# A nanobody against a bacterial ferredoxin

The surface this nanobody covers on a bacterial ferredoxin is formed by short helices and neighbouring loops, where acidic side chains surround a tyrosine, a proline and other nonpolar groups. All structures and binding outcomes here are computed estimates, and none has been measured.

Target sequence: MMKMPMSDDDFEIYPENVPGKYFVKNLCIDCQLCADIAPKNFACNEDEEYHYVIKQPENAEEEAQVIEALEYCPTESIDIFNDEIE

Starting nanobody: QVQLQESGGGLVQAGGSLRLSCAASGRLSSNALMAWFRQTPGKEREFVAAIIMIDGRTLYADSVKGRLTISRGNAKNTVSLQMNVLKPDDTAVYYCAAKERRRYRSYTYWGQGTQVTVSS

Predicted starting complex, target first:
Amino acid sequence: MMKMPMSDDDFEIYPENVPGKYFVKNLCIDCQLCADIAPKNFACNEDEEYHYVIKQPENAEEEAQVIEALEYCPTESIDIFNDEIE
Amino acid sequence: QVQLQESGGGLVQAGGSLRLSCAASGRLSSNALMAWFRQTPGKEREFVAAIIMIDGRTLYADSVKGRLTISRGNAKNTVSLQMNVLKPDDTAVYYCAAKERRRYRSYTYWGQGTQVTVSS
């Protein structure tokens, strides 16, 4: 069986991502799940059919929602900018 | 350790149907995401469908919406992919995959794959 995991080193990010801890890589399939889970933090570019971070989380509730969206993203498109917290 | 086992692949004529199943052995967390991917030779593995095991929410690639349906099976940690109105373009090896909620957000468990062949 062949396994083809995504590389953390080879990605581009969508231009609409607001700068900050979280971002969406150009692997999004526009499934709407992230906006359903964290509606304050993700928005859709309907013309190009992807989602991006429109607002970084501002409190613990939003942070938990963004992390949940990241964990459930089916194409692993949502990621955290290089933060090595133990 | 979790092992995934696919079943249900085979040869079918265009317009036909197949039902794939995937069973997980071992302990998979209740909030796992289980998914189907497919791959044709020479191309990258393509996402097909996923289901959030705890609440049953489903996700689909646009190319399969309305024809393929993912669902939870009767047994715990079992998923099915009902494939209707099959087209030659659906020919691929179909893989079951699972990921648990973790700091590393990758699919960590993969099945061996099952061949689906749709003849014209």

Numbering runs sequentially along each chain, without an antibody scheme. Each design is built on and compared with the template, the best sequence so far.

## Design 1: glycine in place of Arg102

Glycine in place of Arg102, in CDR3, is classed as strongly affinity-enhancing in the prediction. The arginine only grazes the target's Glu71, whereas the glycine backbone forms a hydrogen bond with it. Shedding the side chain probably lets the loop approach more closely. This design becomes the template.

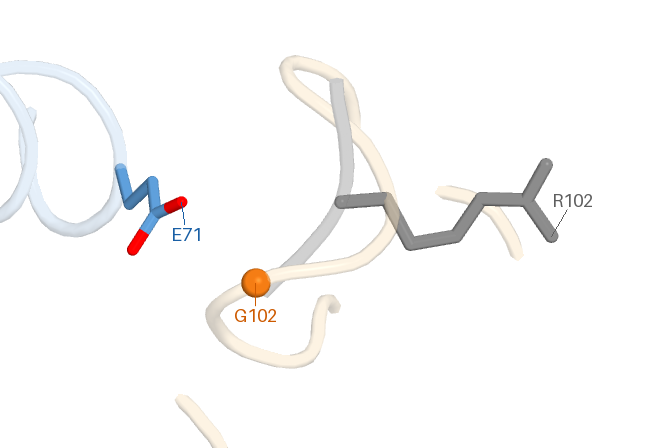
Glycine in place of Arg102 near the target's Glu71, with the old side chain gray, the new residue orange and the target blue. The close-ups each come from a single predicted structure, whose polar contacts are dashed; the text goes by what most predictions agree on, which may be fewer bonds.

## Design 2: methionine in place of Leu33, arginine in place of Ser106

These mutations together boost predicted affinity. In CDR1, Met33 keeps the leucine's contact with the target's Tyr72 and also reaches Pro74. In CDR3, the serine hardly meets the target's Glu76, while Arg106 rests against it and forms a salt bridge with Asp79, though near the like-charged Lys25. This design alone cannot divide the credit, and both replacements carry forward.

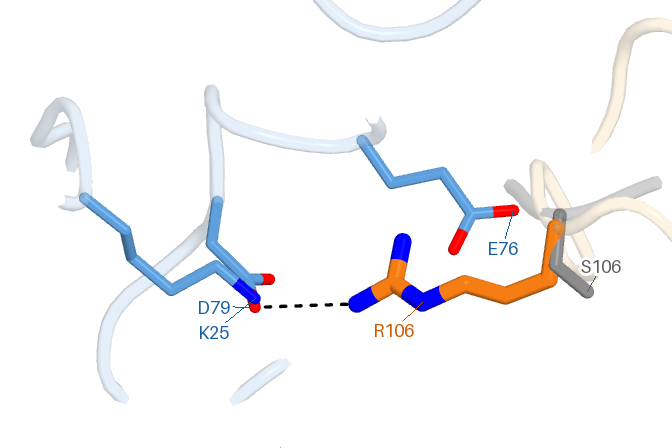
Arginine in place of Ser106, with the target's Lys25, Glu76 and Asp79.

## Design 3: glycine in place of Tyr104

Glycine in place of Tyr104 strengthens predicted binding. The tyrosine has no stable contact, but the glycine backbone hydrogen-bonds to the target's Glu71, again suggesting that CDR3 fits better with less bulk. The binder's Arg101 gains a salt bridge to the target's Glu68, while Arg106 loses its bridge to Asp79. This design is the new template.

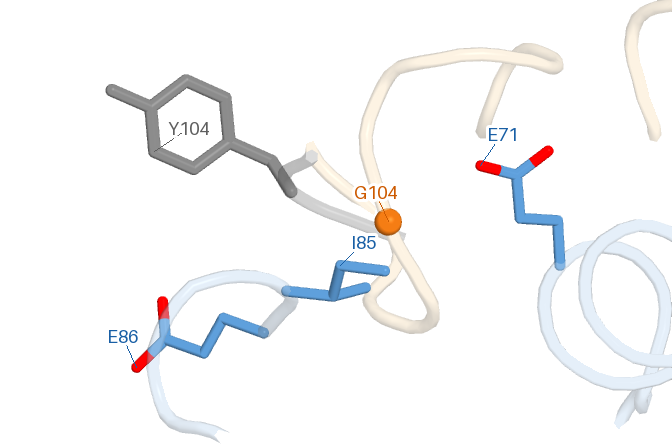
Glycine in place of Tyr104, with the target's Glu71, Ile85 and Glu86.

## Design 4: glutamate in place of Ala50

With glutamate in place of Ala50, much predicted affinity is lost. This CDR2 alanine sits at the edge of contact with the target's Pro74, and the glutamate variant cannot be placed reliably on the target. A larger, charged group plausibly fits poorly beside the nonpolar ring. The template stays.

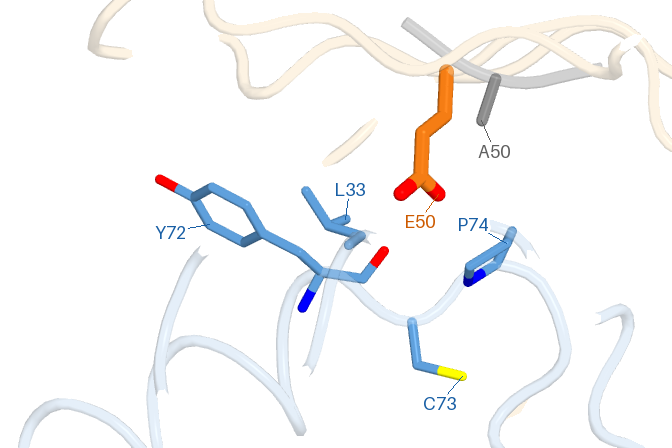
Glutamate in place of Ala50, with the target's Leu33, Tyr72, Cys73 and Pro74.

## Design 5: leucine in place of Arg101

The prediction classes leucine in place of Arg101 as affinity-reducing. This CDR3 arginine lies against the target's Tyr72 and forms salt bridges with Glu68 and Glu71. Leucine preserves only the tyrosine contact, and the binder's Asn31 loses its backbone hydrogen bond to that tyrosine. The charge appears to matter, and Arg101 is kept.

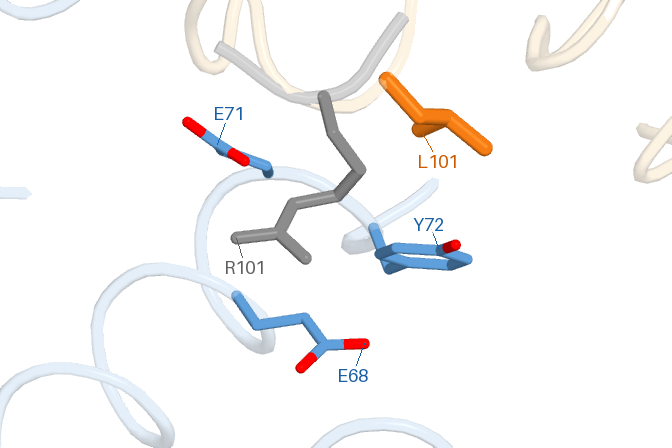
Leucine in place of Arg101, with the target's Glu68, Glu71 and Tyr72.

## Design 6: glutamate in place of Arg57

This CDR2 mutation severely compromises predicted affinity. Arg57, which starts out against the target's Leu33, pairs with its Asp36 in the template. Glutamate loses that salt bridge, only brushes the leucine and is probably repelled by the aspartate. The binder's Asn31, Ile52 and Arg101 also lose contacts, and the replacement is dropped.

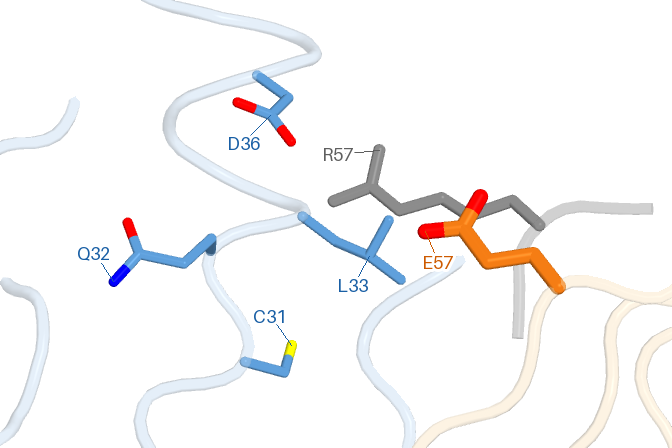
Glutamate in place of Arg57, with the target's Leu33 and Asp36.

## Design 7: serine in place of Gly104

Serine in place of Gly104 greatly weakens modelled binding. The backbone hydrogen bond to the target's Glu71 disappears, and serine finds no lasting contact. Even a small side chain may crowd the loop or restrict a backbone shape that glycine adopts easily. Gly104 remains.

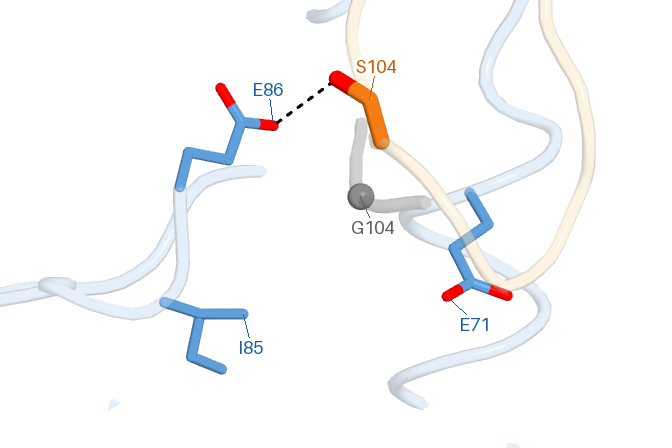
Serine in place of Gly104, with the target's Glu71, Ile85 and Glu86.

## Design 8: tryptophan in place of Lys99

As a result of tryptophan in place of Lys99, predicted affinity falls steeply. This CDR3 lysine lies along the target's Tyr72 and hydrogen-bonds to the backbone of Glu71 and Cys73. With tryptophan, no dependable binding geometry emerges, probably because a rigid ring system cannot mimic a slender chain tipped with an amino group. The template is unchanged.

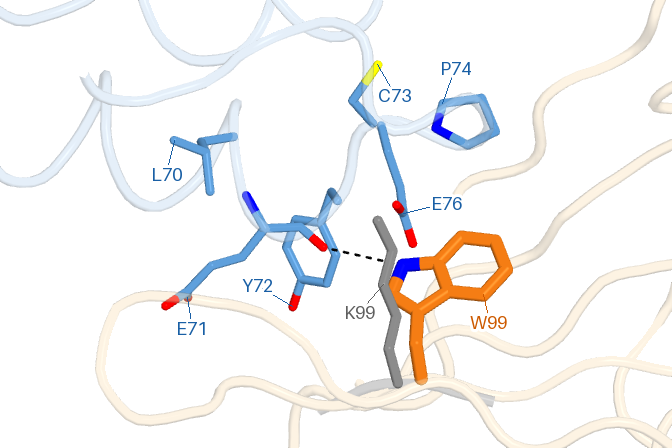
Tryptophan in place of Lys99, with the target's Glu71, Tyr72 and Cys73.

## Design 9: lysine in place of Arg57, alanine in place of Gly104

This pair is classed as strongly affinity-reducing in the prediction. Lys57 keeps the positive charge but settles on the target's Leu33 instead of pairing with Asp36. Ala104 loses the glycine's hydrogen bond to the target's Glu71. Either loss could be responsible, and neither replacement is kept.

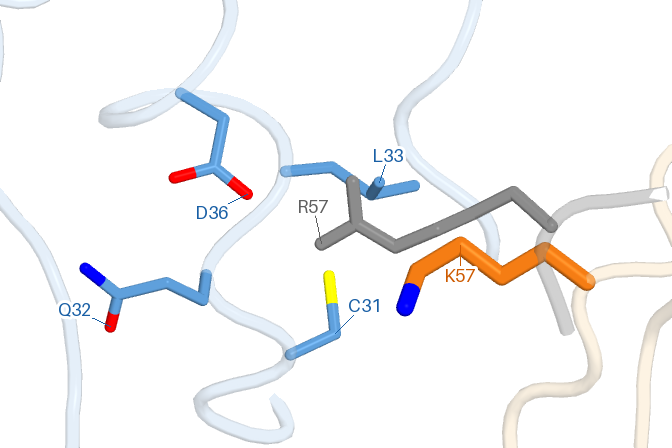
Lysine in place of Arg57, with the target's Leu33 and Asp36.

## Design 10: arginine in place of Gly104, histidine in place of Arg105

Together these CDR3 mutations compromise predicted affinity. Arg104 gives up the hydrogen bond to the target's Glu71 and makes no stable contact. His105 still touches the target's Leu70, but the salt bridge to Asp79 becomes a hydrogen bond. The contacts do not explain why the loss is smaller than with Ser104 alone. The template stays.

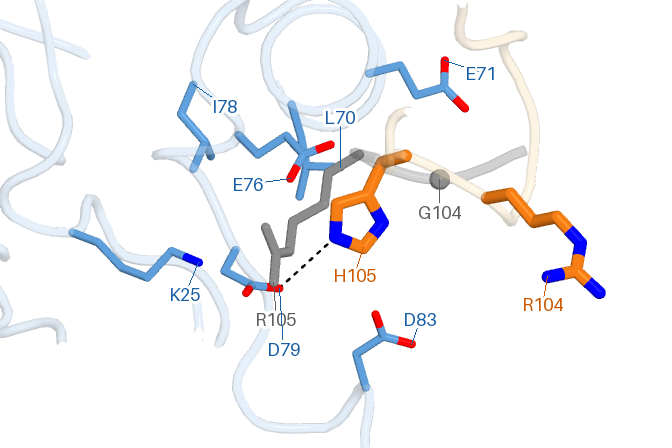
Arginine in place of Gly104 and histidine in place of Arg105, with the target's Leu70, Glu71 and Asp79.

## Design 11: tyrosine in place of Gly102, asparagine in place of Arg103

These CDR3 replacements weaken predicted binding. Tyr102 retains the backbone hydrogen bond to the target's Glu71, so that bond does not strictly require glycine. Asn103 loses the arginine's faint contact with the same glutamate, and the unchanged Gly104 loses its hydrogen bond. Added bulk or reduced positive charge may be the cause, and both replacements are discarded.

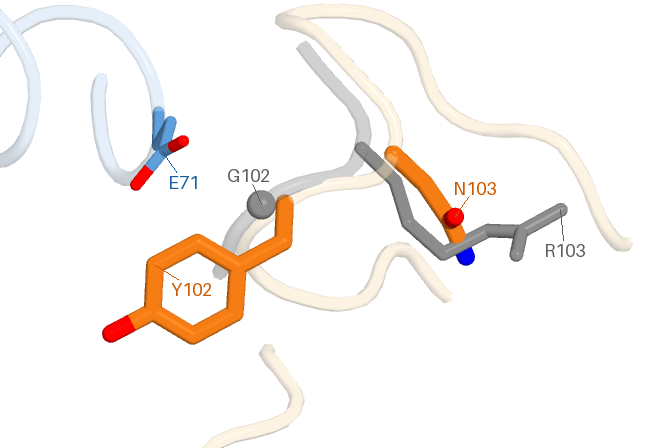
Tyrosine in place of Gly102 and asparagine in place of Arg103, with the target's Glu71.

## Design 12: asparagine in place of Tyr107

With asparagine in place of Tyr107, a large share of predicted affinity is lost. This CDR3 tyrosine lies against the target's Pro74 and Glu76, hydrogen-bonding to the proline's backbone and, through its own backbone, to the glutamate. The asparagine variant has no reliably modelled position, suggesting that a short amide cannot supply the ring's reach and surface. Tyr107 is retained.

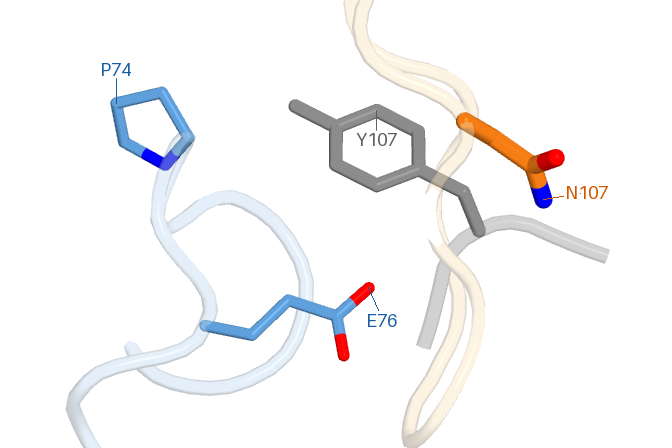
Asparagine in place of Tyr107, with the target's Pro74 and Glu76.

## Design 13: tyrosine in place of Gly102, asparagine in place of Gly104

The prediction places this pair in the strongly affinity-reducing class. Neither position keeps its backbone hydrogen bond to the target's Glu71. A new salt bridge from the binder's Arg105 to the target's Asp83 apparently cannot compensate. Both glycines stay.

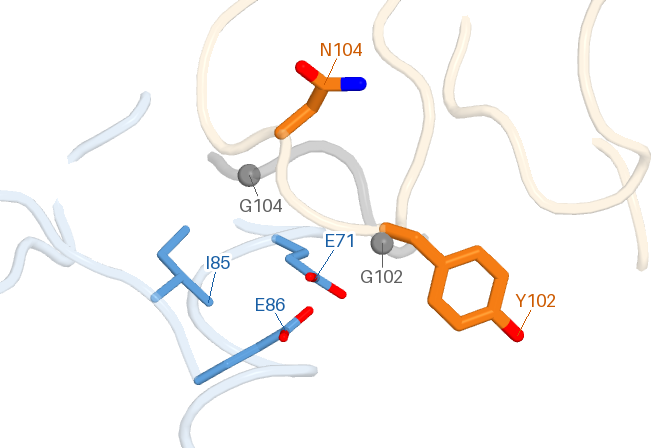
Tyrosine in place of Gly102 and asparagine in place of Gly104, with the target's Glu71, Ile85 and Glu86.

## Design 14: glutamine in place of Arg57, alanine in place of Gly102

These mutations sharply compromise computed affinity. Neutral Gln57 loses the salt bridge to the target's Asp36, while Ala102 and the unchanged Gly104 both lose their hydrogen bonds to its Glu71. Since CDR2 and CDR3 change together, the effects cannot be separated. The template is kept.

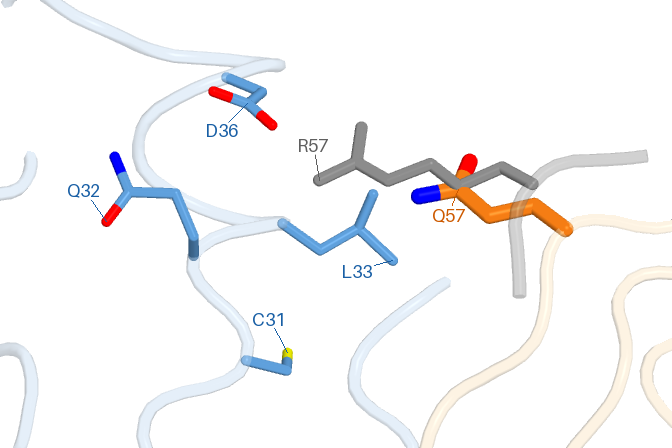
Glutamine in place of Arg57, with the target's Leu33 and Asp36.

## Design 15: valine in place of Met33

Valine in place of Met33 greatly weakens predicted binding. It still touches the target's Tyr72 but no longer reaches Pro74, and the binder's Asn31 loses its hydrogen bond to the tyrosine. A short side chain branched near the backbone may seat CDR1 poorly. Met33 stays.

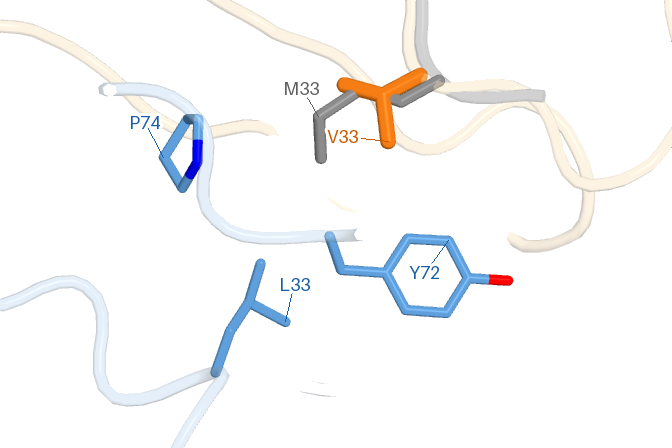
Valine in place of Met33, with the target's Leu33, Tyr72 and Pro74.

## Design 16: leucine in place of Met33

With leucine in place of Met33, predicted affinity is essentially neither gained nor lost. Like valine, leucine touches the target's Tyr72 and misses Pro74, so the proline contact seems dispensable. Valine's penalty more likely reflects its shape and the lost Asn31 bond. The result also hints that Arg106 supplied the gain in design 2, although the template has changed since. Methionine is retained.

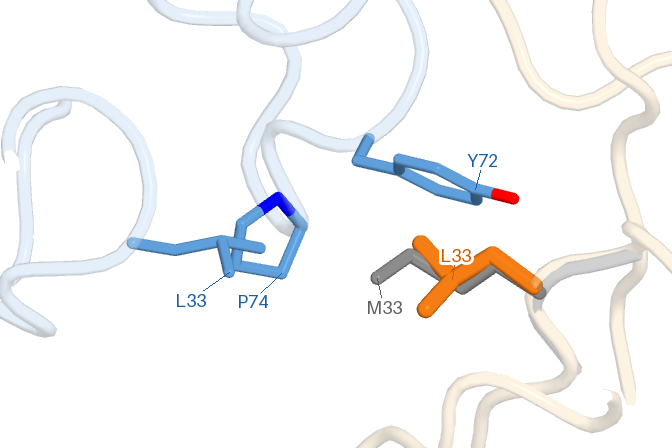
Leucine in place of Met33, with the target's Leu33, Tyr72 and Pro74.

## The resulting nanobody

Design 3 is the best overall, with Met33, Gly102, Gly104 and Arg106 distinguishing it from the start. Its predicted binding is far stronger, and its interface is modelled with confidence.

Final sequence: QVQLQESGGGLVQAGGSLRLSCAASGRLSSNAMMAWFRQTPGKEREFVAAIIMIDGRTLYADSVKGRLTISRGNAKNTVSLQMNVLKPDDTAVYYCAAKERGRGRRYTYWGQGTQVTVSS

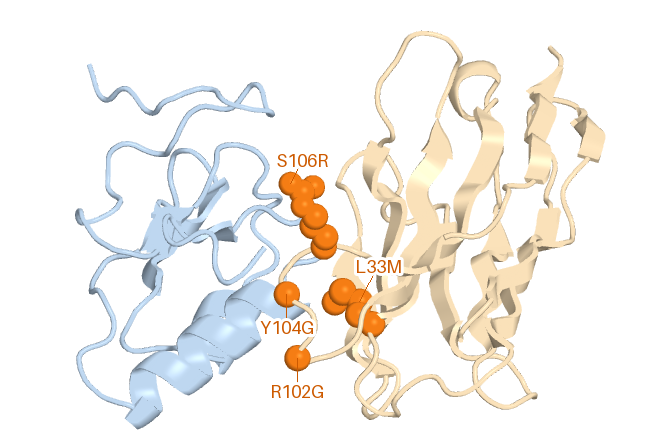
The whole final complex, with the target pale blue, the binder pale orange and the side chains that differ from the start as orange spheres.

## What this target wants from a binder

The predictions favor a binder that closely covers the target's stretch from Glu71 to Glu76. The binder's Lys99 and Tyr107 appear central, supplying a slender hydrogen-bond donor and an aromatic ring. Methionine or leucine at binder position 33 suits the target's Tyr72, and small Ala50 suits the space by Pro74. The framework's Phe47 and CDR2's Ile52 and Leu59 add nonpolar contacts, though they are not varied here.

Glycine is favored at binder positions 102 and 104, where the backbone meets the target's Glu71. Arginines are favored where they reach the target's acids: Arg57 with Asp36, Arg101 with Glu68 and Glu71, and, less certainly, Arg105 with Asp79 and Arg106 with Asp9 in the final model.

The predictions argue against glutamate at binder positions 50 and 57, valine at 33, tryptophan at 99, leucine at 101, asparagine at 107, and every side chain tried at 104. Although the target is acidic, positive charge seems to help mainly where it has a partner and leaves the loop room to approach.